Engineer: This site on a viral Holliday junction resolvase mixes greasy side chains with lysines, arginines and open loop backbone. How does a nanobody cover the nonpolar parts without stranding the polar ones?

The target is MSNAAAAKGTRFETSIVKKLTELTGIKYIRVPLSGASTFAKGDIMIDLRSGKMSNYCIECKSYADDQITGNLLYPGGQVFDQWLEQTFRQATNMSSKPMLIFKKDRGKPIVALDFEVPEVVNQMRVTRKTGTVYLYLFDDVMPLIKDTLYK

The starting nanobody is QVQLQESGGGLVQPGGSLRLSCAASGDLSNLYATGWYRQAPGHQRELVAVKFLGDRIYYTESVKGRFTISRDNARKMVYLQMNSLKPEDTAVYYCNAQLYRIDGDTVTFEEYWGQGTQVTVSS

Analyst: Every structure and binding effect here comes from prediction rather than experiment. Numbering is sequential along each chain, not an antibody scheme. Each trial is compared with the parent, the best design so far, beginning with a nanobody that has no reliable placement on the target.

Engineer: Does L53I, in CDR2, confer improved recognition of the target?

Analyst: Yes, predicted recognition improves, and this becomes the parent. A defined complex appears, with Ile53 against target Leu48. Branching nearer the backbone may suit that nonpolar spot.

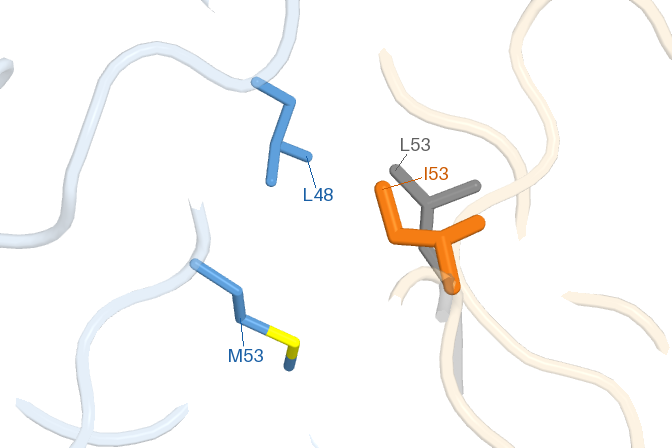
L53I near target Leu48 and Met53, with the old side chain gray, the new one orange and target residues blue. In every panel, a dashed line is a polar contact in that particular model; some don't hold up in repeat predictions, and the text doesn't count them.

Engineer: Is Y100T, in CDR3, deleterious to binding?

Analyst: Yes, it is predicted to be deleterious, so Tyr100 stays. Its ring rests on target Leu48, and with threonine the placement becomes uncertain. Threonine is probably too short to reach.

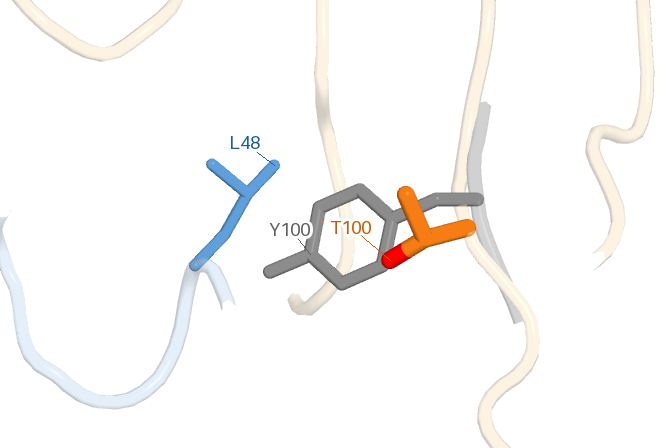
Y100T beside target Leu48.

Engineer: Is the variant with G104S, T106L and E111L, all in CDR3, going to bind worse?

Analyst: No, about equally in the prediction, and the parent stands. Position 104 still only grazes the target. Leu106 gives up threonine's contact with target Arg30, and Leu111 loses glutamate's hydrogen bonds to target Thr38. New contacts elsewhere with target Phe39 may compensate.

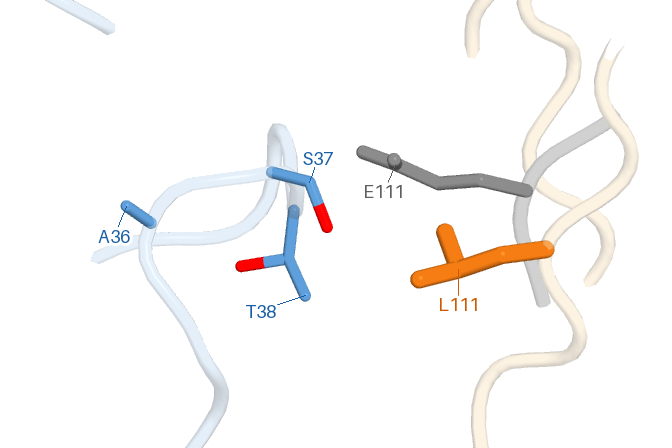
E111L with target Ala36, Ser37 and Thr38.

Engineer: Does combining F52Y and G54Q in CDR2 with D105N in CDR3 leave binding unchanged?

Analyst: No, predicted binding goes up, and all three carry forward. Tyr52 loses contact with target Phe39 but keeps Met53 and Met94, and adds a hydrogen bond to the target's Asn93 backbone. Where glycine had no lasting contact, Gln54 hydrogen-bonds to the backbone of target Gly51 and Met53. Asn105 retains the backbone pairing with target Arg30. Satisfying open backbone plausibly helps, though no single mutation can take the credit.

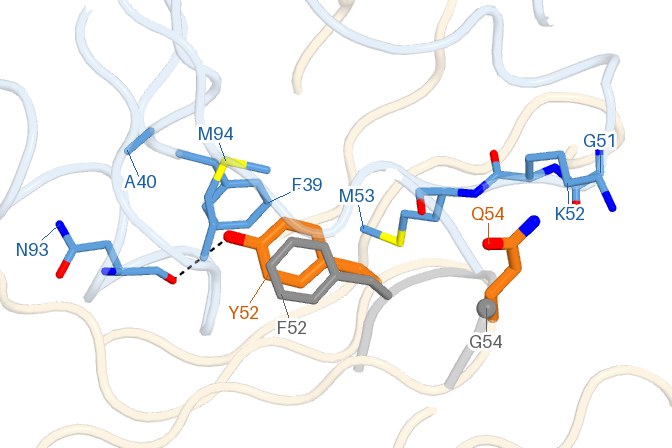
F52Y and G54Q among target Phe39, Gly51, Met53, Asn93 and Met94.

Engineer: Is the variant with Y58L, I102M and F109L predicted to bind more strongly?

Analyst: No, it appears to bind far more weakly in the prediction, and is dropped. In the parent, CDR2's Tyr58 lies on target Thr92 and Asn93. In CDR3, Ile102 meets target Ile29 and Arg49, and Phe109 meets target Lys41 and Met45. The variant has no dependable placement, perhaps from losing two rings, but the effects cannot be separated.

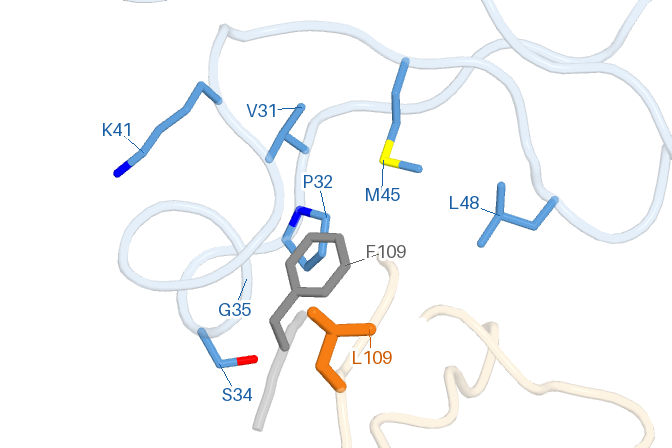
F109L with target Val31, Lys41, Met45 and Leu48.

Engineer: Does A33M, in CDR1, improve recognition?

Analyst: No, modelled recognition is essentially unaffected, so Ala33 remains. Alanine touches target Phe39, whereas methionine finds no steady partner. The contacts don't explain why that loss is tolerated.

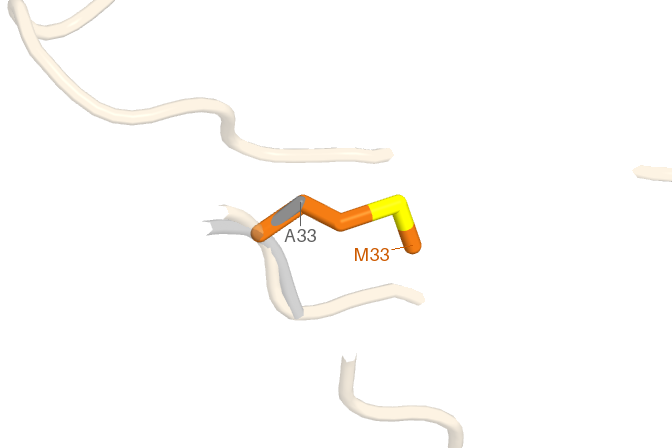
A33M, with the old binder laid onto the new pose.

Engineer: Is Y52I deleterious?

Analyst: Yes, the prediction finds it deleterious, and Tyr52 is retained. Isoleucine touches target Phe39 but gives up target Met53, Met94 and the Asn93 hydrogen bond. It likely lacks the reach to span that patch.

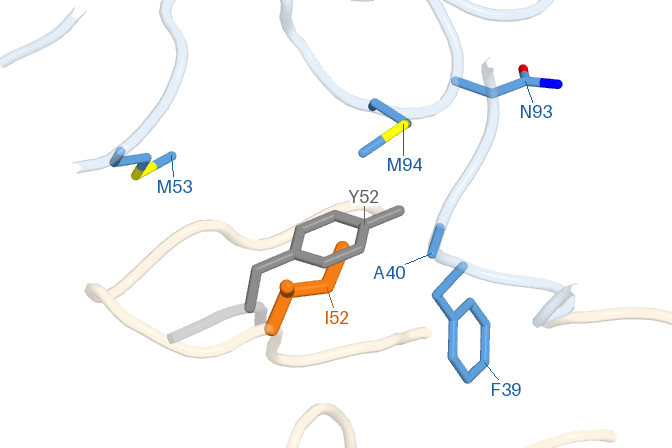
Y52I with target Phe39, Met53, Asn93 and Met94.

Engineer: Is the R56H variant, changed in CDR2, going to bind worse?

Analyst: Yes, far worse by prediction, so Arg56 stays. Arginine lies along target Met53 and Ser95 and hydrogen-bonds to target Ser96 and the Ser54 backbone, despite the like charge of target Lys151 nearby. With histidine no convincing complex forms, suggesting that length and multiple hydrogen-bond donors matter.

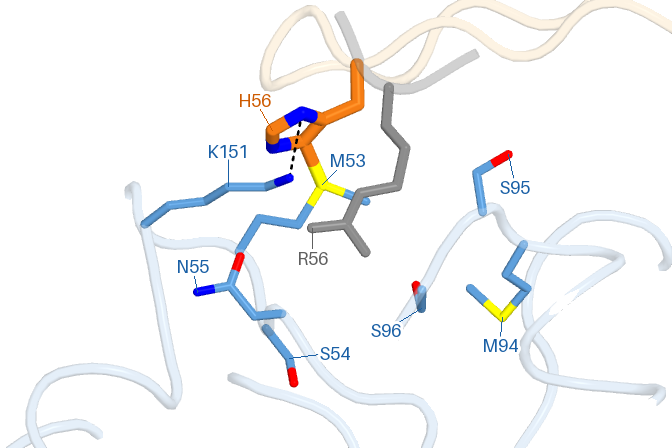
R56H with target Met53, Ser54, Ser95, Ser96 and Lys151.

Engineer: Does E111S leave binding unchanged?

Analyst: No, computed binding goes down, and Glu111 is kept. Serine loses the hydrogen bond and packing with target Thr38, and several binder contacts with target Lys41 disappear. Leucine was tolerated here alongside other mutations in an earlier parent, so the lost bond may not be the whole cause.

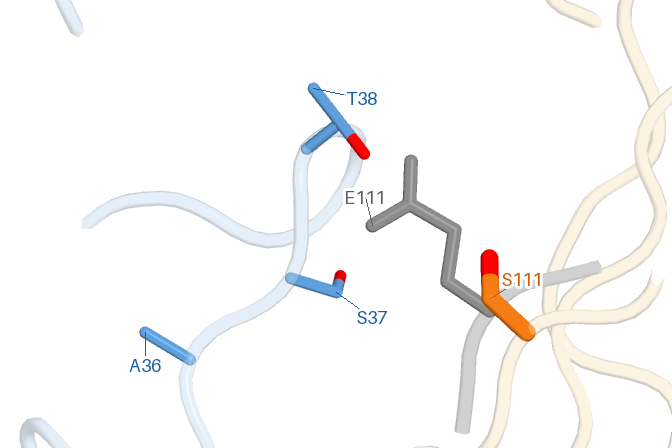
E111S near target Ala36, Ser37 and Thr38.

Engineer: Is the Y32F variant, changed in CDR1, predicted to bind more strongly?

Analyst: Yes, it appears to, and it becomes the parent. The ring keeps target Met45 and Leu48 and trades target Lys41 for Met53. Such greasy neighbours plausibly favor a ring with no hydroxyl to bury.

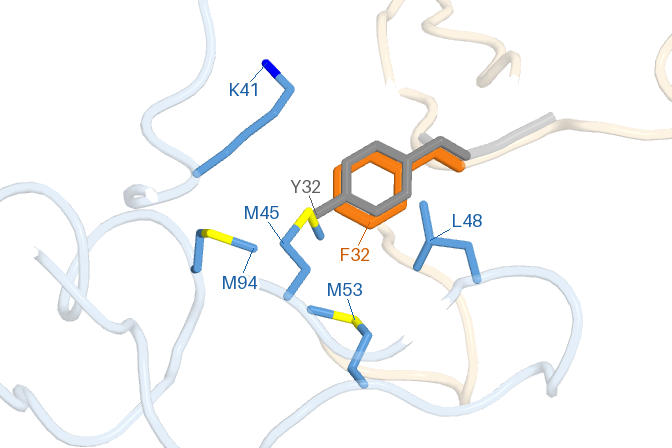
Y32F among target Lys41, Met45, Leu48 and Met53.

Engineer: Does R56F confer improved recognition?

Analyst: No, predicted recognition worsens sharply, and Arg56 remains. The placement is again unreliable. Phenylalanine offers bulk but cannot replace the hydrogen bonds to target Ser54 and Ser96, and like histidine it may be the wrong shape.

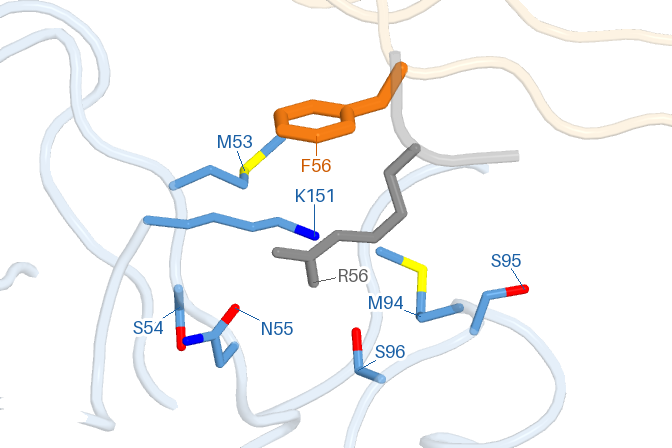
R56F with target Met53, Ser54, Ser95 and Ser96.

Engineer: Is Y58F deleterious to binding?

Analyst: No, it is predicted to be advantageous, and carries forward. Either ring lies on target Thr92 and Asn93, so the hydroxyl seems dispensable. Binder Arg56 gains a hydrogen bond to the target's Met53 backbone, so the benefit may be indirect.

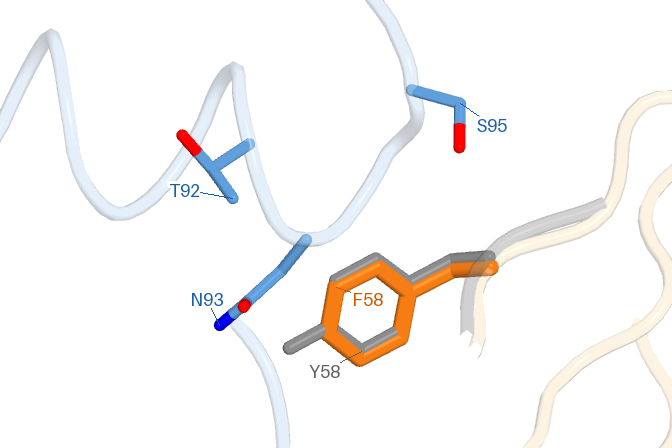
Y58F beside target Thr92, Asn93 and Ser95.

Engineer: Is the Y52F variant going to bind worse?

Analyst: Yes, it is expected to bind far worse, so Tyr52 stays. Phenylalanine keeps the packing on target Phe39, Met53 and Met94 but loses the bond to the target's Asn93 backbone. Unlike those removed at binder positions 32 and 58, this hydroxyl has a target partner, which probably matters in this parent.

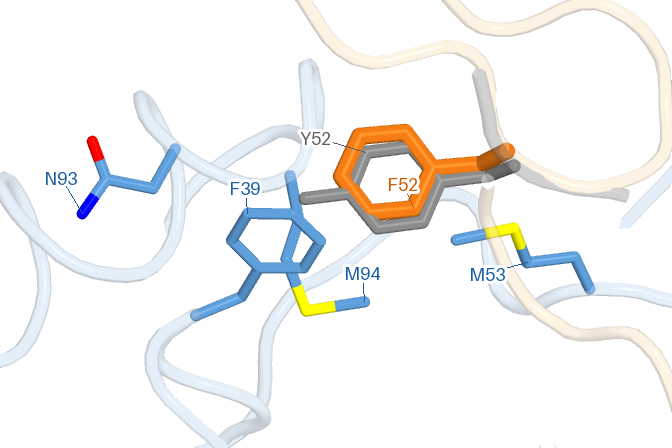
Y52F with target Phe39, Met53, Asn93 and Met94.

Engineer: Does Q98N, in CDR3, leave binding unchanged?

Analyst: No, modelled binding goes down, and Gln98 is retained. Both amides touch target Phe39, but the shorter one hydrogen-bonds to target Ser37 instead of Lys41. Glutamine's extra reach may suit this arrangement.

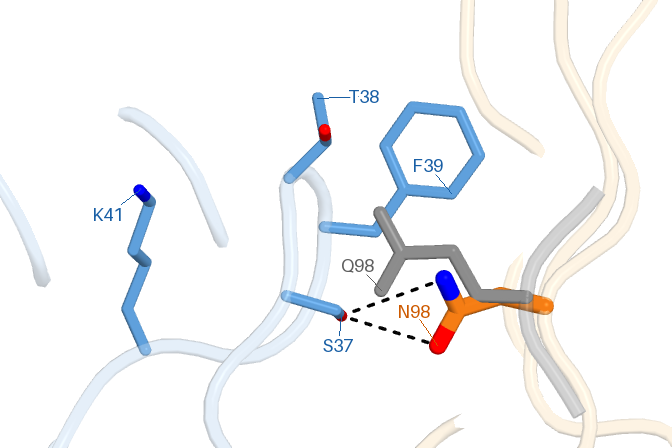
Q98N with target Ser37, Phe39 and Lys41.

Engineer: Is the I57T variant, changed in CDR2, predicted to bind more strongly?

Analyst: No, it appears weaker in the prediction, so Ile57 stays. Either residue bonds to target Ser95 through its backbone. Contacts shift elsewhere, including loss of binder Arg56's bond to target Met53, but nothing at position 57 explains the drop.

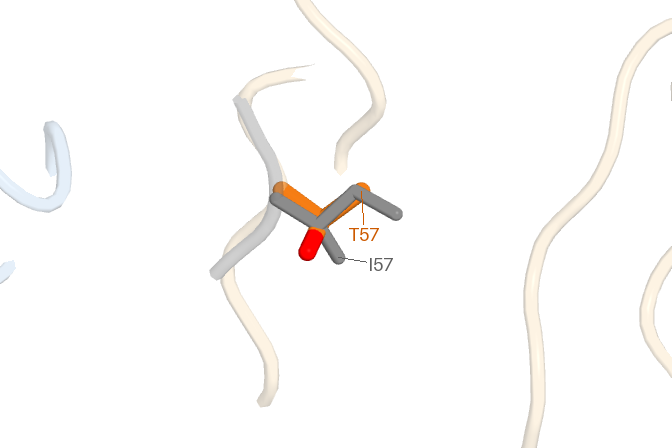
The binder's I57T mutation in close-up.

Engineer: Does G104A improve recognition?

Analyst: No, predicted recognition is about the same, and the parent stands. Glycine's backbone hydrogen bond to target Lys27 gives way to glancing contact with target Lys27 and Arg49, suggesting that bond contributes little.

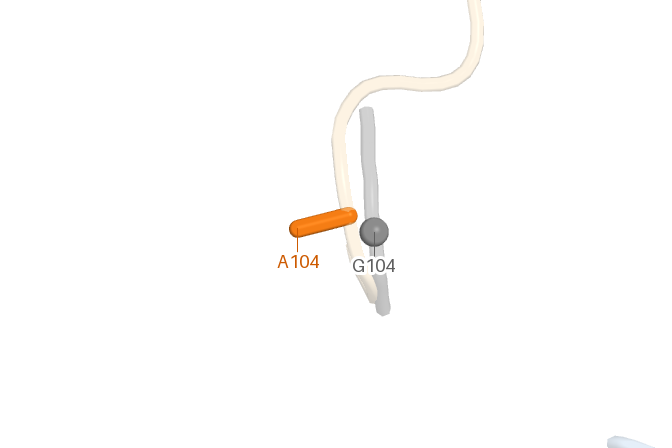
The binder's G104A mutation in close-up.

Engineer: Is combining Y52F, Q98N and N105D deleterious?

Analyst: No, it is predicted to be neutral, and the parent is kept. Phe52 again loses the bond to target Asn93, and Asn98 switches to target Ser37. Asp105 keeps its backbone pairing with target Arg30 and adds a salt bridge to target Lys27. That may offset two individually harmful mutations, though N105D is not tested alone.

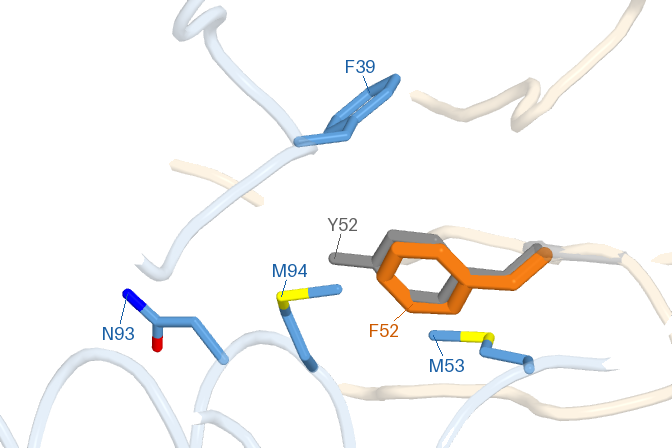
Y52F near target Phe39, Met53, Asn93 and Met94.

Engineer: Which design comes out best overall?

Analyst: The one carrying Y32F, F52Y, L53I, G54Q, Y58F and D105N. It is predicted to bind far better than the start, with a confidently modelled interface.

Its sequence is QVQLQESGGGLVQPGGSLRLSCAASGDLSNLFATGWYRQAPGHQRELVAVKYIQDRIFYTESVKGRFTISRDNARKMVYLQMNSLKPEDTAVYYCNAQLYRIDGNTVTFEEYWGQGTQVTVSS

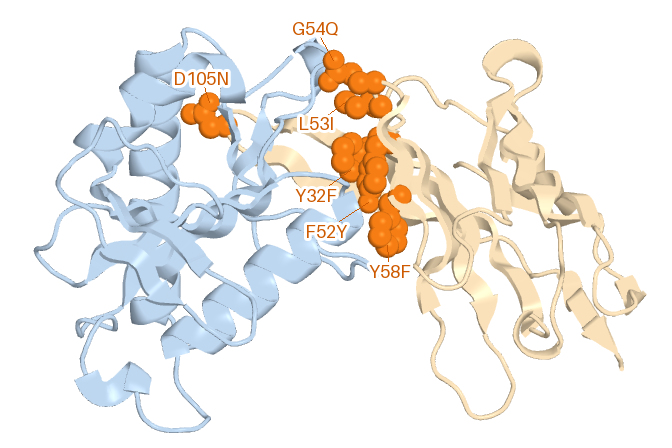
The whole final complex, with the target pale blue, the binder pale orange and side chains that differ from the start as orange spheres.

Engineer: What does this target want from a binder?

Analyst: The predictions favor nonpolar cover for target Met45, Leu48 and Met53, supplied by binder Phe32, Ile53, Tyr100 and Phe109, plus a plain ring at binder position 58. They also favor polar groups with reach: Tyr52 to the target's Asn93 backbone, Arg56 to target Ser54 and Ser96, Gln98 to target Lys41, and Glu111 to target Thr38. Binder Gln54 and the CDR3 backbone pairing with target Arg30 add further hydrogen bonds, though their separate worth is unknown.

They disfavor rings at binder position 56, threonine at 57, and shortening 98, 100 or 111 as single mutations. Among the binder's rings, they favor omitting the hydroxyl at 32 and 58 and keeping it at 52, where it meets target backbone.